Q: The target is a ribosomal protein S18 acetylase RimI-like enzyme from Actinomycetes.

Target sequence: MQRIRPLTATDLETPTFLALLREAAGQSDAELKRLIAEALPRLENTGIVQDGEVLAFVSFSSDAAGTTIEYLAVDESQRGRNLGTALIRHVCERYPSLPVVAETDDDAVGFYRRLGFDVSPAPTDARWPDRRRYRCVLPALSEG

Starting minibinder: MELTPEEEYKLKFGRVMRVFNIYFQIVVEKPGKERLYELLLRNIDKAIKEFPKYKEELEEFRKELIESYEKVNS

In silico complex, binder last:
């Protein structure tokens, strides 16, 4: 049975999660271990899990300015099943009075645009100086 | 490139409705989302005041939300 839930330390060590994190972060296995030990514990990490396998996940954080999506990945075999959409809805439900912000590239910007995010150019990232970056923003509901 | 006031109004309404549709789906997918349901209703009521040209569309959306919420929570 698929369920959206917080990922545990055990989940973060599974081969399926490591493959998803590699896809989302685009870094070596040594760097992935560092991300798991140092970066992910400071984020909210939510996954869609079936039979002990992480099929998709989102890593995000929130402050007074908004909620930031740091990583979002869906297992390739699960594409077309709206798992990414379900994860974004989870983030929206978690903090409905904060805008949701993501920074992405040409490969993923269509996903955010289809969900209704406002898309604008983002500054070039020094790590990828020749790649176009986009800032994607979904406005908040107002509490007042 | 600068938008006309009418184009800006229409684009703002479009963005508001995309947000409302996301929260509509969240609220009616499962029972028990009363806090979010009430928050969404308040935001729709504010949008009716901000977008009087689209009042009828917003009122219909509001009605569909209430009916769907009551069905899921019955």
């Amino acid at each position: 049975m698929q369920r959206i839930r917080p990922l545990t330390a055990t989940d973060l060590e599974t081969p399926t999660f490591l493959a998803l994190l590699r896809e989302a972060a685009g870094q070596s296995d040594a760097e992935l271990k560092r991300l798991i030990a140092e970066a992910l514990p400071r984020l909210e990490n939510t996954g869609i899990v079936q039979d002990g396998e992480v099929l998709a996940f989102v890593s995000f954080s929130s402050d007074a300015a908004g909620t930031t999506i740091e990583y979002l990945a869906v297992d390739e075999s699960q594409r077309g099943r709206n798992l990414g959409t379900a994860l974004i809805r989870h983030v929206c439900e978690r903090y409905p009075s904060l805008p949701v912000v993501a920074e992405t590239d040409d490969d993923a910007v269509g996903f955010y645009r289809r969900l209704g995010f406002d898309v604008s150019p983002a500054p070039t990232d020094a790590r990828w100086p020749d790649r176009r970056r986009y800032r994607c923003v979904l406005p908040a509901l107002s509490e007042g | 490139m600068e938008l006309t006031p009418e184009e800006e109004y229409k684009l703002k309404f479009g963005r508001v409705m995309r947000v409302f549709n996301i929260y509509f789906q969240i609220v009616v997918e499962k029972p028990g989302k009363e806090r979010l349901y009430e928050l969404l209703l308040r935001n729709i009521d504010k949008a009716i005041k901000e977008f009087p040209k689209y009042k009828e569309e917003l009122e219909e959306f509001r009605k569909e939300l209430i009916e769907s919420y009551e069905k899921v929570n019955s």

A: All structures and effects on binding here are computed predictions, not measurements.

Q: The first step is Asn43Tyr, in the binder's second helix. Asn43 touches the target's Leu141 and Ser142, hydrogen-bonding to the Ser142 backbone. What happens?

A: Predicted binding is much weaker, so the starting design remains the reference, the best so far. Tyrosine keeps both neighbors but loses the hydrogen bond, and binder Leu39 and Lys46 lose contacts too. The ring probably crowds a spot suited to a small amide.

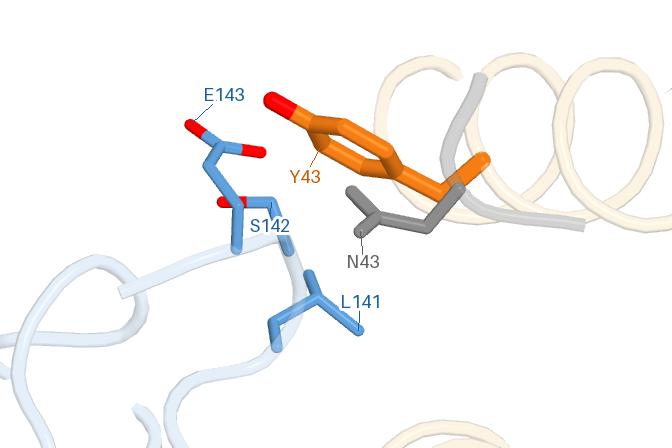
Asn43Tyr beside target Leu141, Ser142 and Glu143, with the old side chain gray, the new one orange and target residues blue. These views use one predicted model apiece and draw its polar contacts as dashes; the text counts only contacts that most of the models share.

Q: In the first helix, Ile22 rests against the target's Cys92 and Leu138. What about Ile22Tyr?

A: It underperforms badly in silico, with no reliable binding arrangement. A rigid ring with a hydroxyl may fit this nonpolar patch poorly.

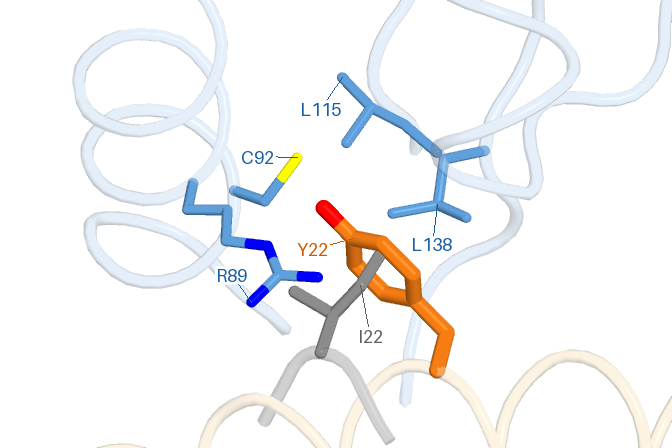
Ile22Tyr with target Arg89, Cys92, Leu115 and Leu138.

Q: Arg15, on the same helix, forms a salt bridge with target Asp118. How does Arg15Leu fare?

A: The modelled interface improves, and this becomes the reference. Leucine gives up the salt bridge and meets target Pro139 instead. Covering the proline's nonpolar ring may be worth more than a charge pair that competes with water.

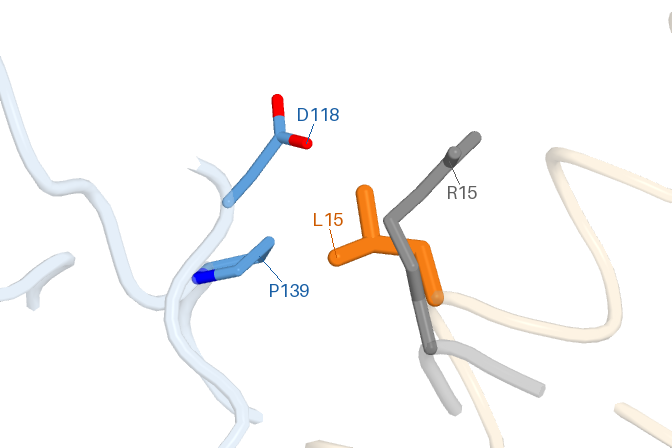
Arg15Leu with target Asp118 and Pro139.

Q: Lys33, in the loop between the binder's helices, pairs with target Glu93. What does Lys33Glu do?

A: It is computed to be highly unfavorable, and the binder cannot be placed with confidence. Reversing the charge likely turns attraction into repulsion.

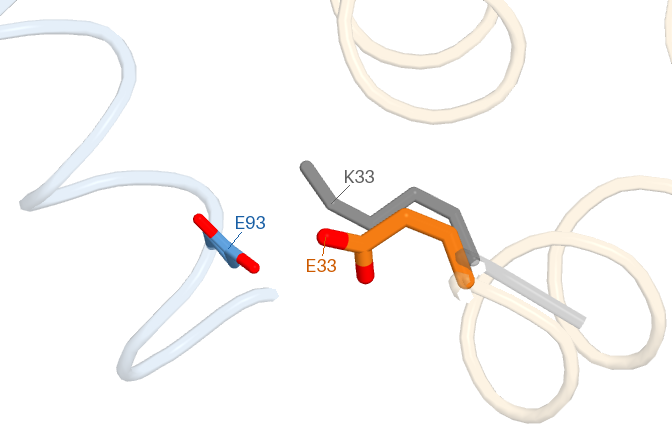
Lys33Glu with target Glu93.

Q: Leu40Lys and Lys46Glu come together in the second helix. Leu40 grazes target Leu141, while Lys46 hydrogen-bonds to target Ser142. What is the result?

A: Predicted binding is far weaker, with no dependable docking. Lys40 could put charge beside a nonpolar residue, and Glu46 could repel target Glu143, but the effects cannot be separated.

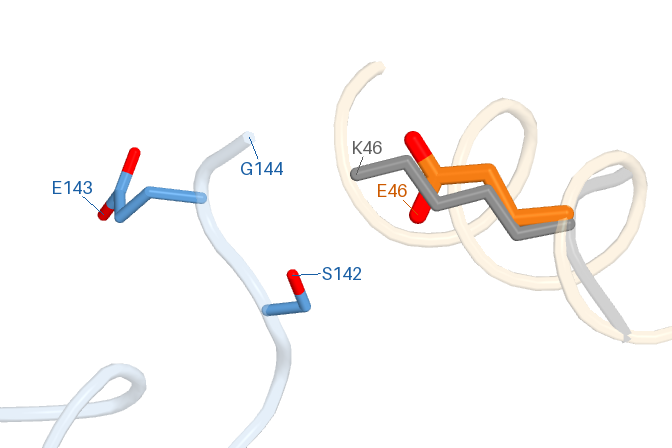
Lys46Glu, overlaid on the earlier design's pose, with target Ser142, Glu143 and Gly144.

Q: Leu39, also in the second helix, contacts the target's Pro96, Leu141 and Glu143. And Leu39Val?

A: The modelled interface deteriorates sharply. Valine retains only Leu141, which suggests it is too short to span these target loops.

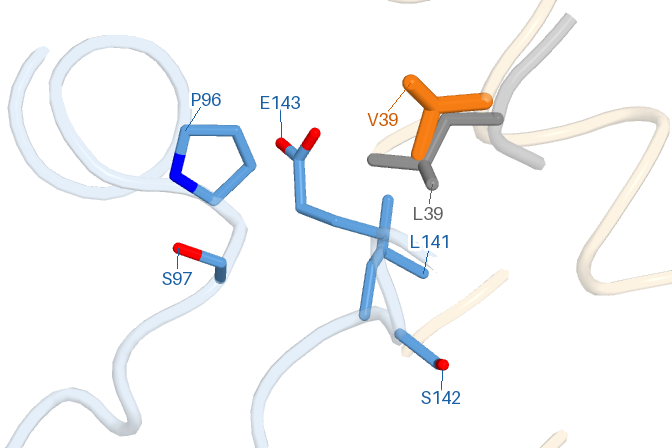
Leu39Val with target Pro96, Ser97, Leu141, Ser142 and Glu143.

Q: In the reference's first helix, Arg18 hydrogen-bonds to the backbone of target Gly116 and forms a salt bridge with Asp118. What comes of Arg18Tyr?

A: It underperforms by a wide margin in silico, leaving the binder's position uncertain. Tyrosine lacks the charge and flexibility that presumably let arginine serve both partners.

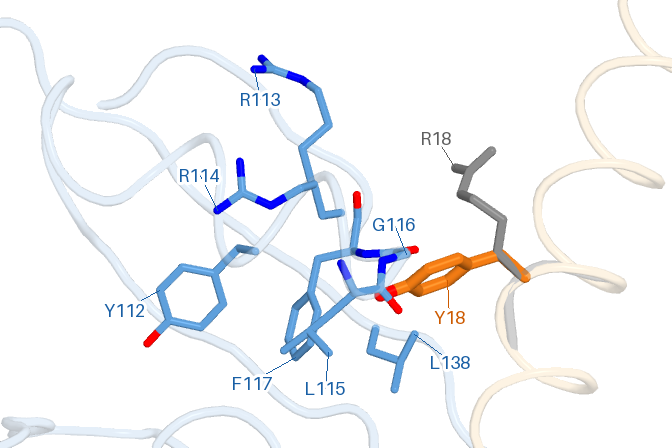
Arg18Tyr, overlaid on the earlier design's pose, with target Tyr112 through Phe117 and Leu138.

Q: How does Lys33Ser compare, replacing the loop lysine that pairs with target Glu93?

A: Predicted binding is much weaker. Serine hydrogen-bonds to target Arg89, and the contacts shift: binder Ile22 gains Gly116 and Leu40 gains Leu141, but Leu15 loses Pro139, Val19 loses Leu138, and Tyr23 loses its hydrogen bond to Cys92. Since a neutral replacement also costs so much, the salt bridge probably helps hold the binder in position.

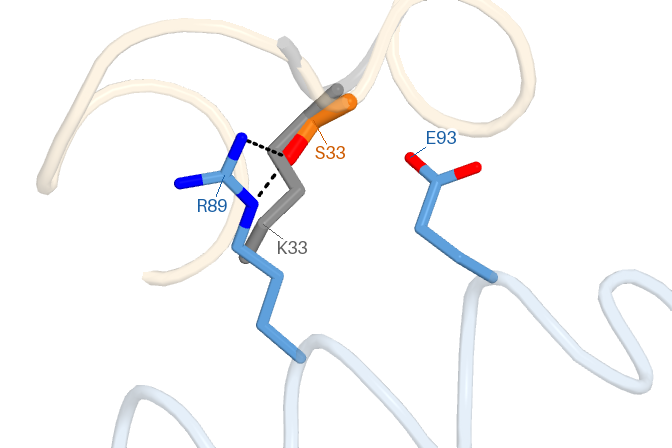
Lys33Ser with target Arg89 and Glu93, the old binder overlaid on the new pose.

Q: The next step combines Tyr23His with Lys33Ser. Besides the Lys33 salt bridge, this involves first-helix Tyr23, which hydrogen-bonds to the target's Cys92 backbone and lies against Cys92, Pro96 and Leu141. What follows?

A: The pair is computed to be very unfavorable, and no convincing complex emerges. Histidine may be too short for that hydrogen bond, but Lys33Ser is costly alone, so histidine's share is unclear.

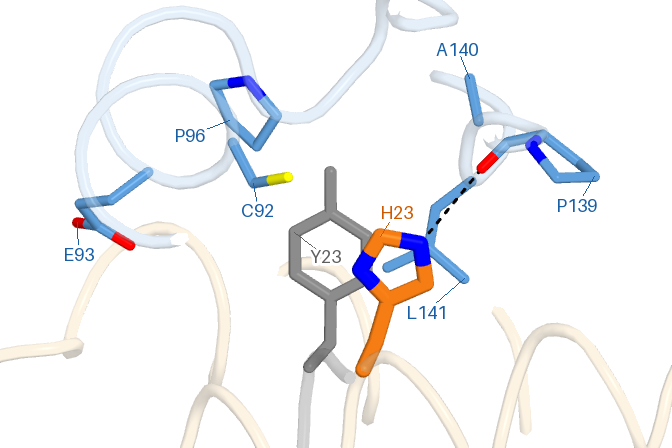
Tyr23His with target Cys92, Glu93, Pro96, Pro139, Ala140 and Leu141.

Q: What about Ile26Ser with Leu39Glu? Ile26, in the first helix, leans on target Arg89 and Glu93, and Leu39 on Pro96, Leu141 and Glu143.

A: The modelled interface deteriorates severely, with no trustworthy placement. Serine offers little packing surface, and glutamate brings charge to a largely nonpolar spot near target Glu143. Either or both could be responsible.

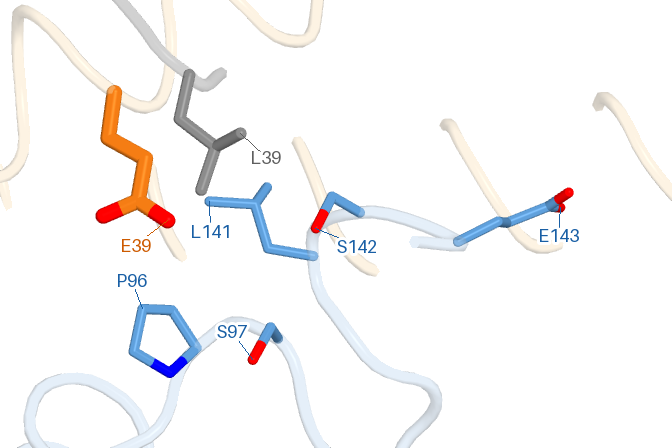
Leu39Glu with target Pro96, Ser97, Leu141, Ser142 and Glu143.

Q: And Leu39Met alone, against those same target residues, Pro96, Leu141 and Glu143?

A: It outperforms the reference in silico and replaces it, carrying Leu15 along. Methionine keeps leucine's partners and adds target Ser97. Binder Arg42 gains a hydrogen bond to the Glu143 backbone, and Asn43 gains one to Ser142. A longer, flexible nonpolar chain seems to fill the space that valine cannot.

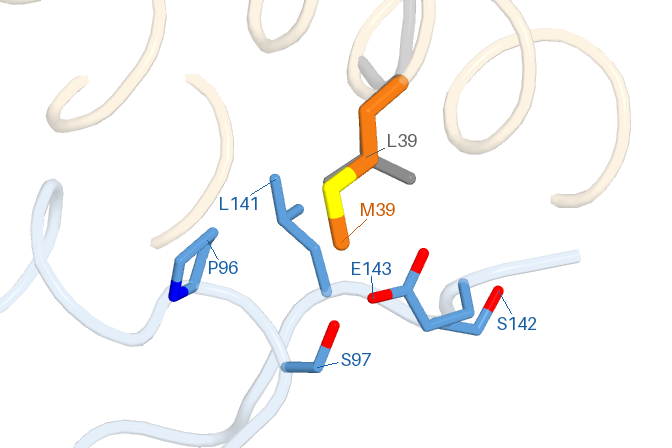
Leu39Met with target Pro96, Ser97, Leu141, Ser142 and Glu143.

Q: Gln25, in the first helix, sits against target Arg89. What is the effect of Gln25Gly?

A: Predicted binding is weaker, so the reference stands. Glycine hardly reaches Arg89. The lost packing may explain the cost, as may glycine's tendency to loosen helices.

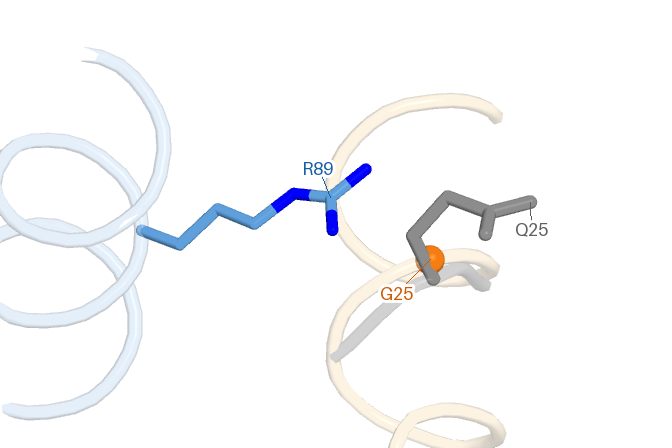
Gln25Gly with target Arg89.

Q: Now Ile22Met accompanies Gln25Gly. In the current reference, Ile22 touches target Leu138 and Gln25 touches Arg89. How does the pair do?

A: It is computed to be favorable and becomes the reference. Met22 reaches target Cys92 and Leu115 as well as Leu138, while Gly25 still only skims Arg89. Salt bridges appear between binder Arg18 and Asp118, and between binder Glu29 and Arg89.

Because Gln25Gly alone is unfavorable, methionine likely drives the gain, bending into the patch as tyrosine apparently cannot. Whether it needs the glycine is unknown.

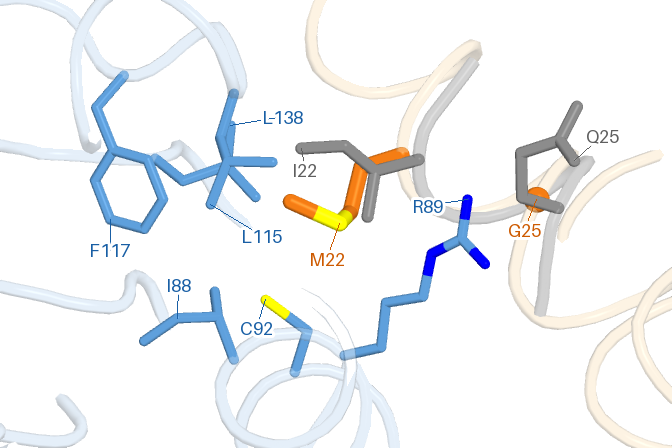
Ile22Met and Gln25Gly with target Ile88, Arg89, Cys92, Leu115, Phe117 and Leu138.

Q: Leu40 only brushes target Leu141. What happens with Leu40Phe?

A: Predicted binding is far weaker, and the binder finds no well-defined position. So slight an original contact does not explain this, though the ring might disturb the binder's own packing.

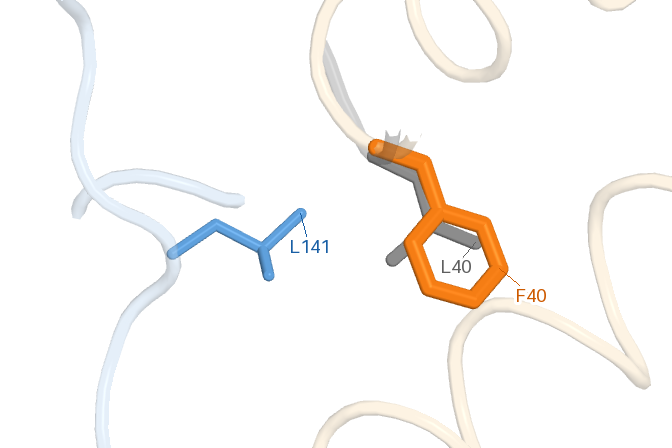
Leu40Phe, overlaid on the earlier design's pose, with target Leu141.

Q: What of Tyr23Met with Arg42His? Tyr23 bonds to the target's Cys92 backbone and touches Pro96 and Leu141, while Arg42, in the second helix, bonds to the Glu143 backbone.

A: Together they greatly underperform in silico, giving no credible complex. Methionine lacks the hydroxyl and histidine lacks arginine's reach, so both hydrogen bonds may be lost. Neither mutation is isolated here.

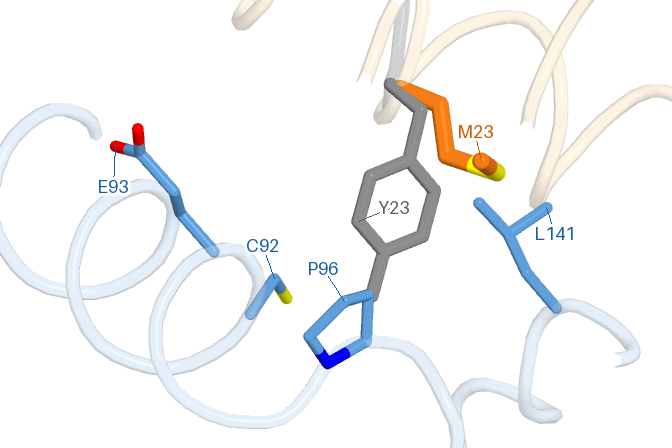
Tyr23Met, overlaid on the earlier design's pose, with target Cys92, Glu93, Pro96 and Leu141.

Q: How does Tyr23Leu fare alone, at that same contact with target Cys92, Pro96 and Leu141?

A: The modelled interface deteriorates drastically, with no reliable arrangement. Nonpolar character alone appears insufficient: the site probably needs tyrosine's broad ring, its hydroxyl, or both.

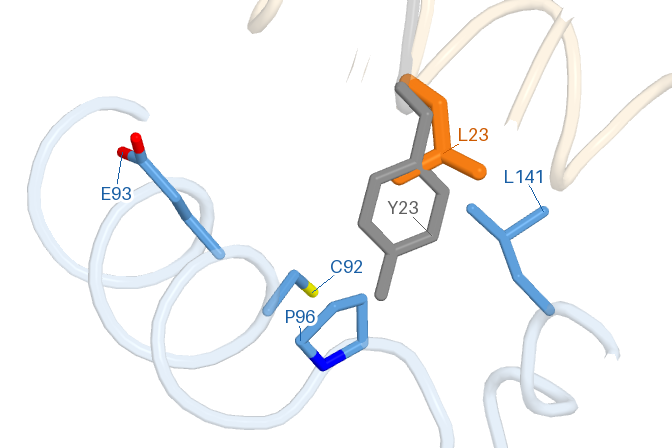
Tyr23Leu, overlaid on the earlier design's pose, with target Cys92, Glu93, Pro96 and Leu141.

Q: Which design is best overall?

A: The one carrying Arg15Leu, Ile22Met, Gln25Gly and Leu39Met. Its predicted binding is much stronger than the starting design's, and its interface is modelled with confidence.

Final sequence: MELTPEEEYKLKFGLVMRVFNMYFGIVVEKPGKERLYEMLLRNIDKAIKEFPKYKEELEEFRKELIESYEKVNS

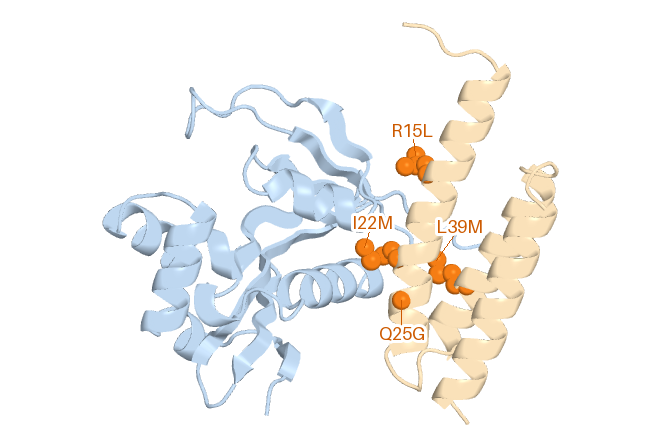
The whole final complex, with the target pale blue, the binder pale orange and side chains that differ from the start as orange spheres.

Q: What does this target want from a binder?

A: The predictions favor nonpolar side chains over the target's Cys92, Pro96, Leu115, Leu138, Pro139 and Leu141. On the binder, that means leucine at 15 and long, flexible methionines at 22 and 39, with Val19, Phe20, Ile26 and Leu36 contributing to the modelled packing. Tyrosine is preferred at 23, where it both packs and bonds to the target backbone.

Around these, they favor positive charges at binder positions 18 and 33, facing Asp118 and Glu93, and a small amide at 43 for Ser142. Binder Glu29, Arg42 and Lys46 add polar contacts, though their individual worth is untested.

They disfavor the aromatic replacements tried at 18, 22, 40 and 43, a shorter side chain at 39, and giving up Tyr23 or Lys33. Glycine at 25 comes out ahead only alongside Met22.